# Varying a minibinder against an Aspergillus ribonuclease

The target is an Aspergillus protein of the ribonuclease/ribotoxin group, and the sequence used may be just one domain of it.

Target sequence: MRVSIKSLFVAFLALSSVACHPIAKSPMQQNAEIIDISERDLDARARIRPVNCGGQRFDGSDINGARRQAWAVHEAKARNSYGYNKYPEWYENHEKLFVSTSDLYEYPLTSGGVYSGKGDAGVGHYRVVVNEHNKYMGAMYHPTGLDNRFKLCDVE

The binder is a 66-residue minibinder with three helices.

Starting design: QMTEKEVFDKVLKKLKENGVEQALAHIYAGYAAHKKMYTDEAAEKFIKERVEAYKKKQAAKKKKKQ

Predicted complex (target, then binder):
Amino acid sequence: MRVSIKSLFVAFLALSSVACHPIAKSPMQQNAEIIDISERDLDARARIRPVNCGGQRFDGSDINGARRQAWAVHEAKARNSYGYNKYPEWYENHEKLFVSTSDLYEYPLTSGGVYSGKGDAGVGHYRVVVNEHNKYMGAMYHPTGLDNRFKLCDVE
Amino acid sequence: QMTEKEVFDKVLKKLKENGVEQALAHIYAGYAAHKKMYTDEAAEKFIKERVEAYKKKQAAKKKKKQ
């Protein structure tokens, strides 16, 4: 399946006189086809609304960082790399939190950083959910006292 | 009963032998180990179910591509 480029192709002007980079939060920081993966990542971050998971907030940068890392770990495992924890892990959707015809996978969601995929430190109780095409489906978490159950995070 | 590693290795190997791609097979092997499918019966049942689901999904993709 071919990843569809956003319908809007936008040429971002690179200012040769600027010594520092533009502000990273610009939704128009798409530069060139050479960085097609980076272009998709920027688009995903611009569209991802922050979530609140039982009082814990995650912004679009947190969510997209986890989504990207889940895919990077998936690719590393496809190359038979070792040392990774069980994530991304198949999520059966027993709680029926998502409507999807594709398989779903969960990956730890952290604030201000990205869970590397190794070890138990930083796994926490929060998860991004992606499908088999690396599409962000939402965020979920284990409420206090319900360690084996998930609840959807609230979209802001 | 198998160890966690033995379940992981068995499920991974069997799924790949049945045409499941490496990355997906690895994910299901991790799932089986996490869910403690440590008997041959539990692991083989899981393998069979995942192979069947995978083949059905692949067949459905081919129909839609026509």

The site on the target takes in part of a helix (His74, Lys77, Ala78), a loop stretch from Asn80 to Glu92, Tyr105 on a strand, and further loop residues including Asp103 and Glu132.

All structures and outcomes here are in silico predictions from a model, not measurements. A script chooses the mutations, always in the binder. Each variant is built on, and compared with, the best design so far, called the working design.

## The binder's three helices

Variant 1 combines p.Phe8Gln in helix 1 with p.Ile27His and p.His34Asp in helix 2. Relative to the starting design, it is predicted to disfavor complex formation. The model cannot place either binder reliably on the target, so contacts offer no explanation, and no single mutation can be blamed.

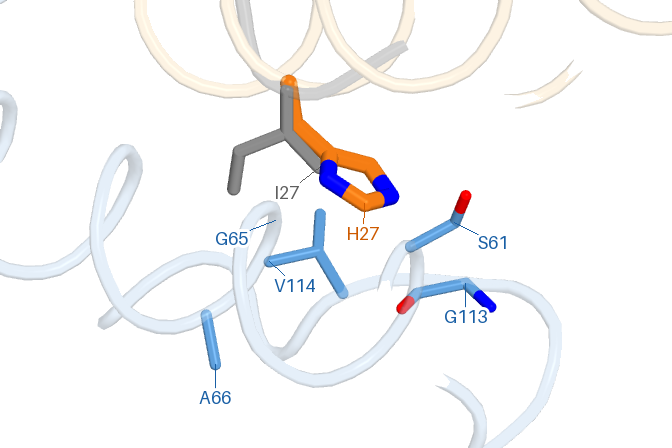
The p.Ile27His mutation near target Ser61, Gly65 and Val114, with the old binder laid onto the new pose, the old side chain gray, the new one orange and target residues blue. The close-ups each come from a single predicted structure, whose polar contacts are dashed; some don't hold up in repeat predictions, and the text doesn't count them.

Variant 2 carries p.Arg50Asp in helix 3, and the prediction is unfavorable. A long, positive side chain becomes short and negative, but the binder's position is uncertain both before and after, so the loss cannot be traced to a target residue.

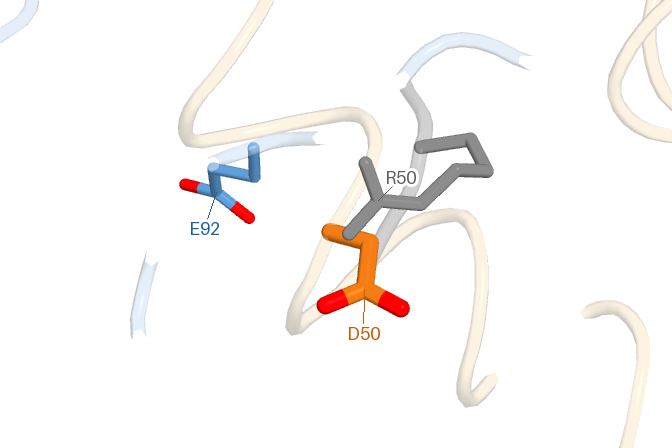
The p.Arg50Asp mutation near target Glu92, with the old binder laid onto the new pose.

Variant 3 tests p.Phe46Tyr, also in helix 3, and the computed call on binding is unfavorable. Adding a hydroxyl to the ring still yields no dependable pose to interpret. The starting sequence remains the working design.

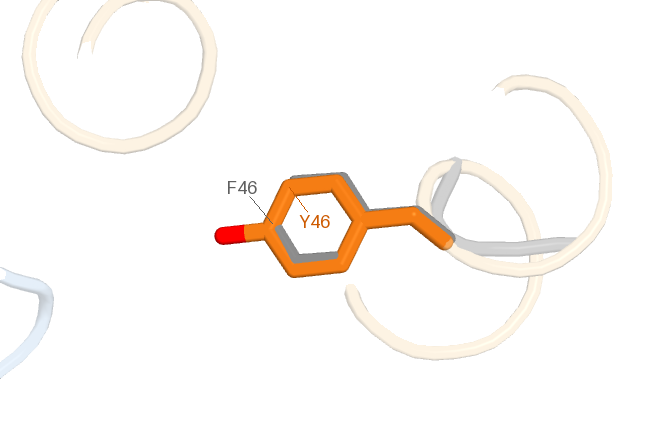
The p.Phe46Tyr mutation, with the old binder laid onto the new pose and no target residue close enough to draw.

## Around the target's Lys86 and Trp90

Variant 4 pairs p.Lys16Arg in helix 1 with p.Ile27Ser in helix 2, and is predicted to favor complex formation. The binder now has a pose that can be read. Its Arg16 makes no consistent contact, while its Ser27 lightly brushes target Lys86, Pro88, Glu89, Trp90 and Tyr105. A small polar residue may let the helix approach where branched isoleucine would not, although the two mutations are not tested separately. Both enter the working design.

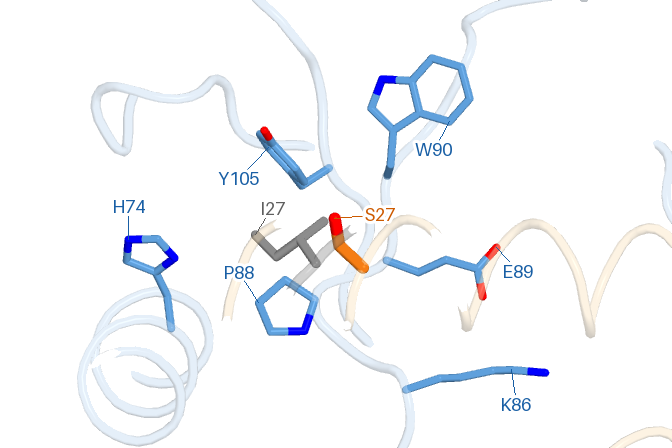
The p.Ile27Ser mutation among target Lys86, Pro88, Glu89, Trp90 and Tyr105.

Variant 5 introduces p.His34Asp in helix 2, and the prediction is strongly favorable. Binder His34 packs against target Glu89 and hydrogen-bonds to it, whereas Asp34 rests against target Lys86 and forms a salt bridge with it. That charge pair appears to outweigh both the lost hydrogen bond and the nearby negative charge of Glu89. The mutation is carried forward. It was also part of variant 1, a reminder that a losing combination can contain a useful change.

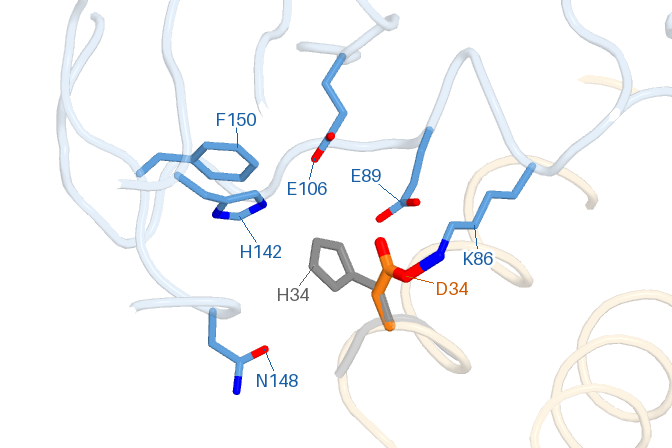
The p.His34Asp mutation beside target Lys86 and Glu89.

## The target's helix and acidic loop residues

Variant 6 tests p.Ala23Asp with p.Tyr28His, both in helix 2, and the computed call is strongly unfavorable. In the working design, binder Ala23 packs against target His74 and Lys77, and binder Tyr28 against target Trp90. Both packing residues become more polar, and the model no longer finds a reliable pose. Either change could be responsible.

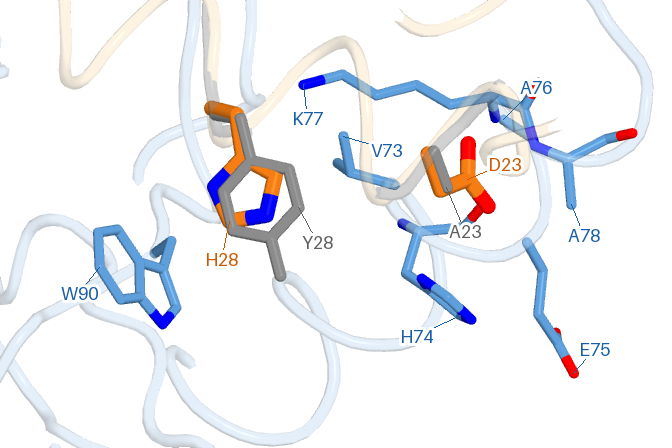
The p.Ala23Asp and p.Tyr28His mutations near target His74, Lys77 and Trp90, with the variant laid onto the earlier design's pose.

Variant 7 carries p.Ala23Asp alone, which is predicted to strongly disfavor complex formation. The pose again becomes uncertain, so this mutation is enough to cause a large loss, and the effect of binder His28 stays unknown. Aspartate might seem a good partner for target Lys77, but alanine's methyl group probably fills a space too snug for a larger, charged group.

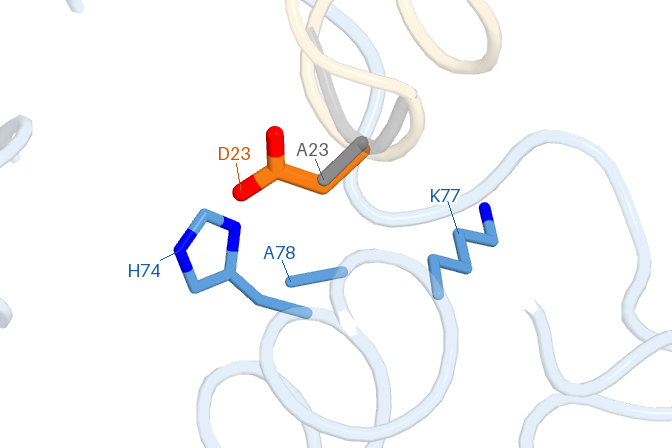
The p.Ala23Asp mutation near target His74, Lys77 and Ala78, with the variant laid onto the earlier design's pose.

Variant 8 makes p.Lys57Phe in helix 3, and the prediction is strongly unfavorable. Binder Lys57 forms salt bridges with target Asp103 and Glu132. A neutral ring cannot pair with those carboxylates, which plausibly explains why the binder loses its defined position.

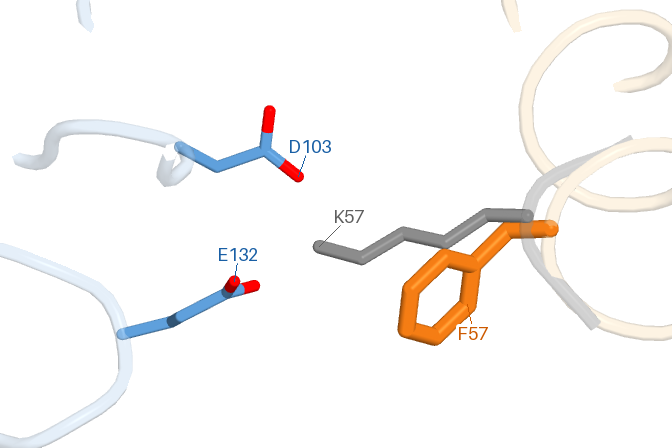
The p.Lys57Phe mutation near target Asp103 and Glu132, with the variant laid onto the earlier design's pose.

Variant 9 tests p.Arg16Asp, p.Ser27Gln and p.Lys57Val, one in each helix, and the computed call is strongly unfavorable. In the working design, binder Arg16 only grazes target Asn80, Ser27 nestles against target Glu89, Trp90 and Tyr105, and Lys57 holds the acidic pair. The variant has no trustworthy pose. Glutamine may crowd the loop and valine cannot form salt bridges, but the three effects cannot be separated.

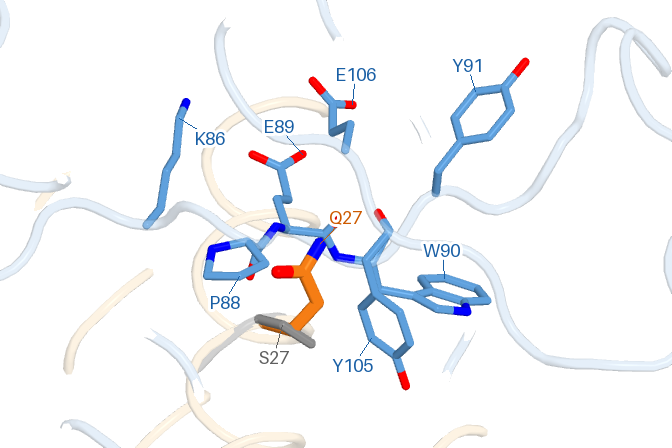
The p.Ser27Gln mutation among target Pro88, Glu89, Trp90 and Tyr105, with the variant laid onto the earlier design's pose.

Variant 10 carries p.Gln22Phe in helix 2, which is predicted to strongly disfavor complex formation. Binder Gln22 only skims target Lys77 and Asn80, yet with phenylalanine the pose becomes unreliable. Such light contacts do not explain so large a loss.

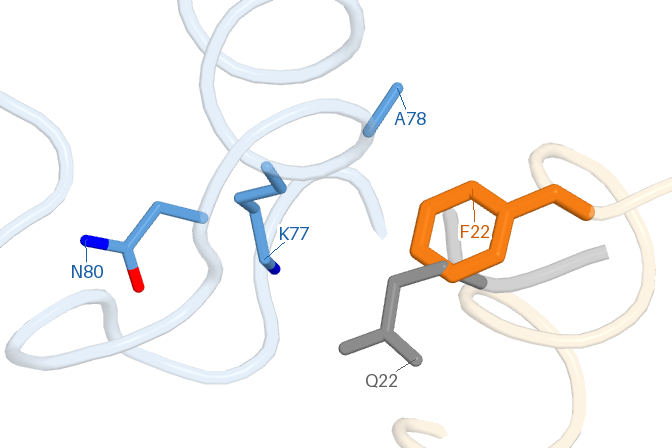
The p.Gln22Phe mutation near target Lys77, Ala78 and Asn80.

Variant 11 makes p.Lys57Tyr in helix 3, and the prediction is strongly unfavorable. The salt bridges to target Asp103 and Glu132 are gone, and the placement is uncertain. Tyrosine can donate a hydrogen bond, but that seems a poor substitute for lysine's charged, flexible tip.

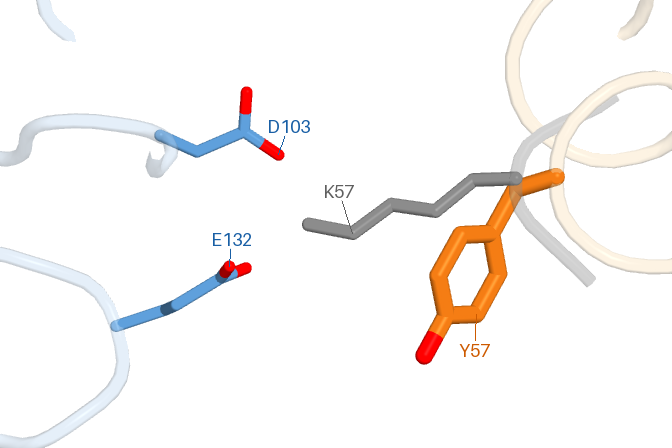
The p.Lys57Tyr mutation near target Asp103 and Glu132, with the variant laid onto the earlier design's pose.

## Across the binder's contact face

Variant 12 tests p.Ala23Pro with p.Tyr31Asn, both in helix 2, and the computed call is strongly unfavorable. Binder Ala23 normally sits against the target's helix, while Tyr31 lies against target Trp90 and Glu92 and hydrogen-bonds to the latter. No dependable pose remains. Proline may distort the local backbone, and asparagine lacks tyrosine's reach and flat surface, so either could contribute.

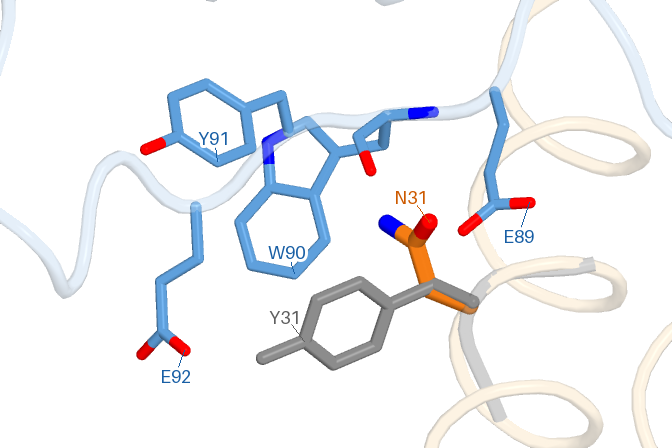
The p.Tyr31Asn mutation near target Trp90 and Glu92, with the variant laid onto the earlier design's pose.

Variant 13 carries p.Phe8Trp in helix 1, which is predicted to strongly disfavor complex formation. Binder Phe8 packs against target Lys86, the partner of binder Asp34. With tryptophan the model cannot settle on a pose, suggesting that the size and shape of this side chain matter and that being aromatic is not enough.

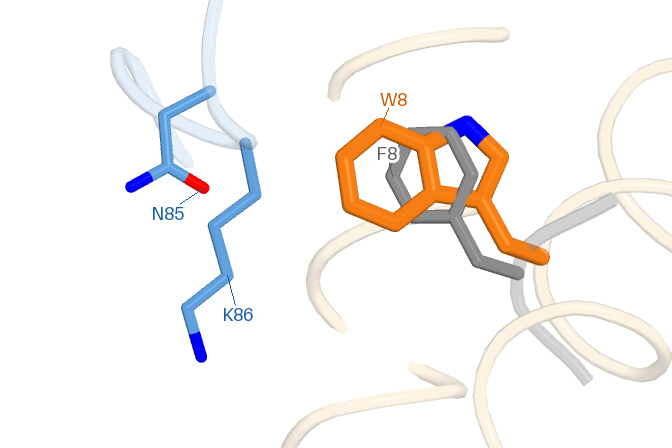
The p.Phe8Trp mutation beside target Asn85 and Lys86.

Variant 14 pairs p.Gln22Asn in helix 2 with p.Lys57Arg in helix 3, and the prediction is strongly unfavorable. Both changes are conservative, yet the defined pose is lost. Arginine keeps the positive charge facing target Asp103 and Glu132, but its broader tip may fit less well. Alternatively, shortening the binder residue beside target Lys77 and Asn80 may be responsible.

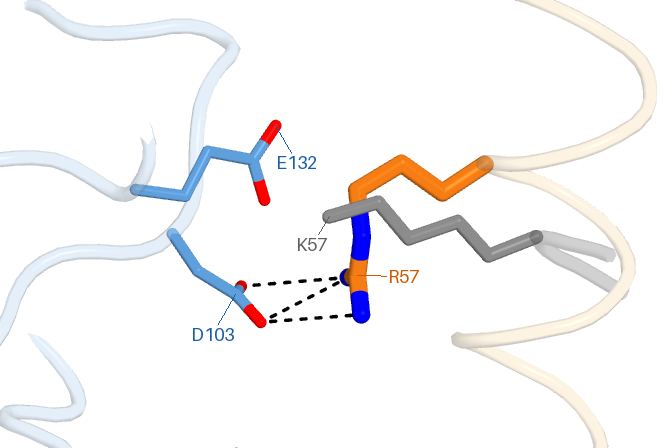
The p.Lys57Arg mutation near target Asp103 and Glu132.

Variant 15 tests p.Phe8Asp in helix 1 with p.Ala23Arg and p.Ser27Lys in helix 2, and the computed call is strongly unfavorable. The ring against target Lys86 is removed, and long, charged chains replace small residues facing target His74 and Trp90. The binder can no longer be placed reliably. Crowding is a reasonable guess, though no one mutation is isolated.

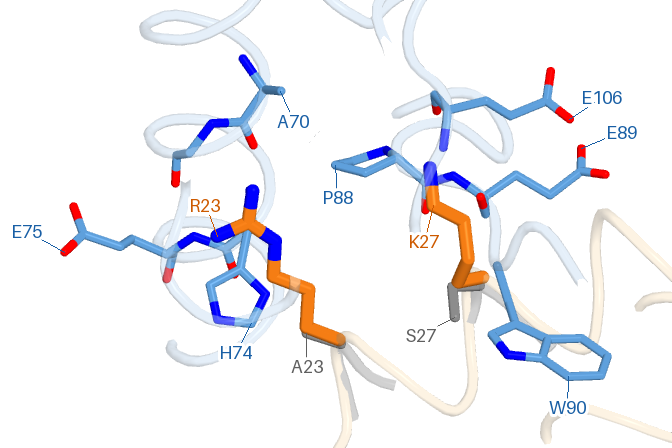
The p.Ser27Lys and p.Ala23Arg mutations near target His74, Glu89 and Trp90, with the variant laid onto the earlier design's pose.

Variant 16 combines p.Glu4Tyr in helix 1 with p.Arg50Glu and p.Lys57Ile in helix 3, and is predicted to strongly disfavor complex formation. In the working design, binder Glu4 just reaches target Lys86, Arg50 packs against target Trp90, and Lys57 pairs with target Asp103 and Glu132. The variant's pose is uncertain. Removing two positive charges near an acidic surface is a likely cause, but the blame cannot be divided.

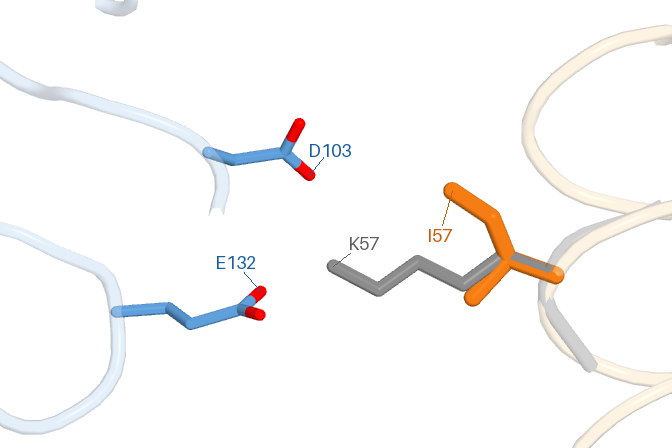
The p.Lys57Ile mutation near target Asp103 and Glu132, with the variant laid onto the earlier design's pose.

## From target Lys77 to Tyr105

Variant 17 combines p.Arg16Lys in helix 1 with p.Gln22Tyr and p.Leu24Lys in helix 2, and the prediction is favorable. Binder position 16 returns to lysine and gives up its faint contact with target Asn80. Tyr22 packs against target Lys77 and Tyr82, where glutamine made only glancing contacts. Lys24 hydrogen-bonds to target Tyr105, replacing leucine's packing there.

Unchanged binder residues adjust too. Ser27 gains hydrogen bonds to the backbone of target Pro88 and Trp90 while losing its packing against Trp90 and Tyr105, and Ala23 no longer packs against target His74. Since phenylalanine fared badly at position 22, either tyrosine's hydroxyl or the accompanying mutations may make the difference. All three mutations enter the working design, with the credit undivided.

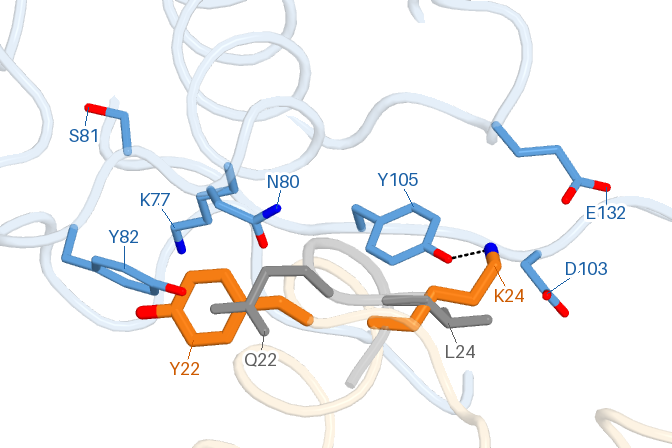
The p.Gln22Tyr and p.Leu24Lys mutations near target Lys77, Tyr82 and Tyr105.

Variant 18 tests p.Ser27Pro in helix 2, and the computed call is strongly unfavorable. Binder Pro27 packs against target Pro88, Glu89, Trp90 and Tyr105, but serine's hydrogen bonds to the target backbone disappear and the pose shifts. Proline cannot donate a hydrogen bond and tends to bend a helix, and its broader packing apparently does not compensate.

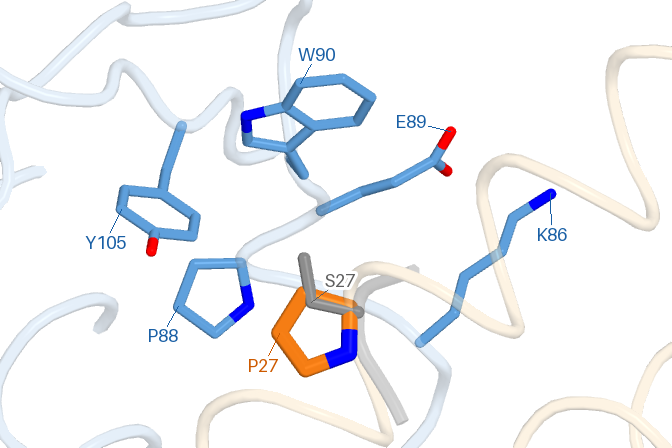
The p.Ser27Pro mutation among target Pro88, Glu89, Trp90 and Tyr105.

## The interface as a whole

The best design is variant 17, which is predicted to bind far better than the start and has a confidently modelled interface. Its net mutations all lie in helix 2: p.Gln22Tyr, p.Leu24Lys, p.Ile27Ser and p.His34Asp.

Final design: QMTEKEVFDKVLKKLKENGVEYAKAHSYAGYAADKKMYTDEAAEKFIKERVEAYKKKQAAKKKKKQ

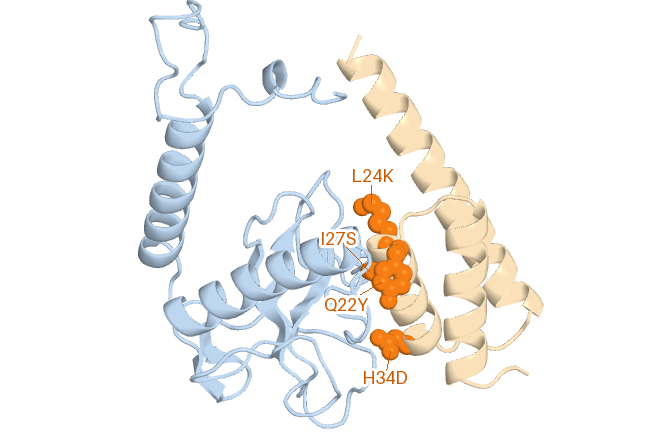
The whole final complex, with the target pale blue, the binder pale orange and side chains that differ from the start shown as orange spheres.

The predictions favor a binder that lays a helix along the target's loop around Trp90. At the center they favor a small hydrogen-bond donor, Ser27, against the loop's backbone. Binder Tyr28, Tyr31, Phe46 and Arg50 surround target Trp90 with rings and a long side chain, and Tyr31 also hydrogen-bonds to target Glu92. Their individual importance is less certain, since none is changed alone in a design with a defined pose.

Near target Lys77, the predictions favor small Ala23, accompanied by Tyr22 packing and a hydrogen bond from His26, with binder Lys24 reaching target Tyr105. At the edges they favor complementary charges: Asp34 for target Lys86, the clearest gain from a single mutation, and Lys57 for target Asp103 and Glu132.

The predictions argue against uncharged residues at binder position 57, and even arginine is unproven there. They also disfavor aspartate at 23, proline at 27, tryptophan at 8 and phenylalanine alone at 22. Long side chains at 23 and 27 are best avoided as well, though that evidence comes only from combined mutations.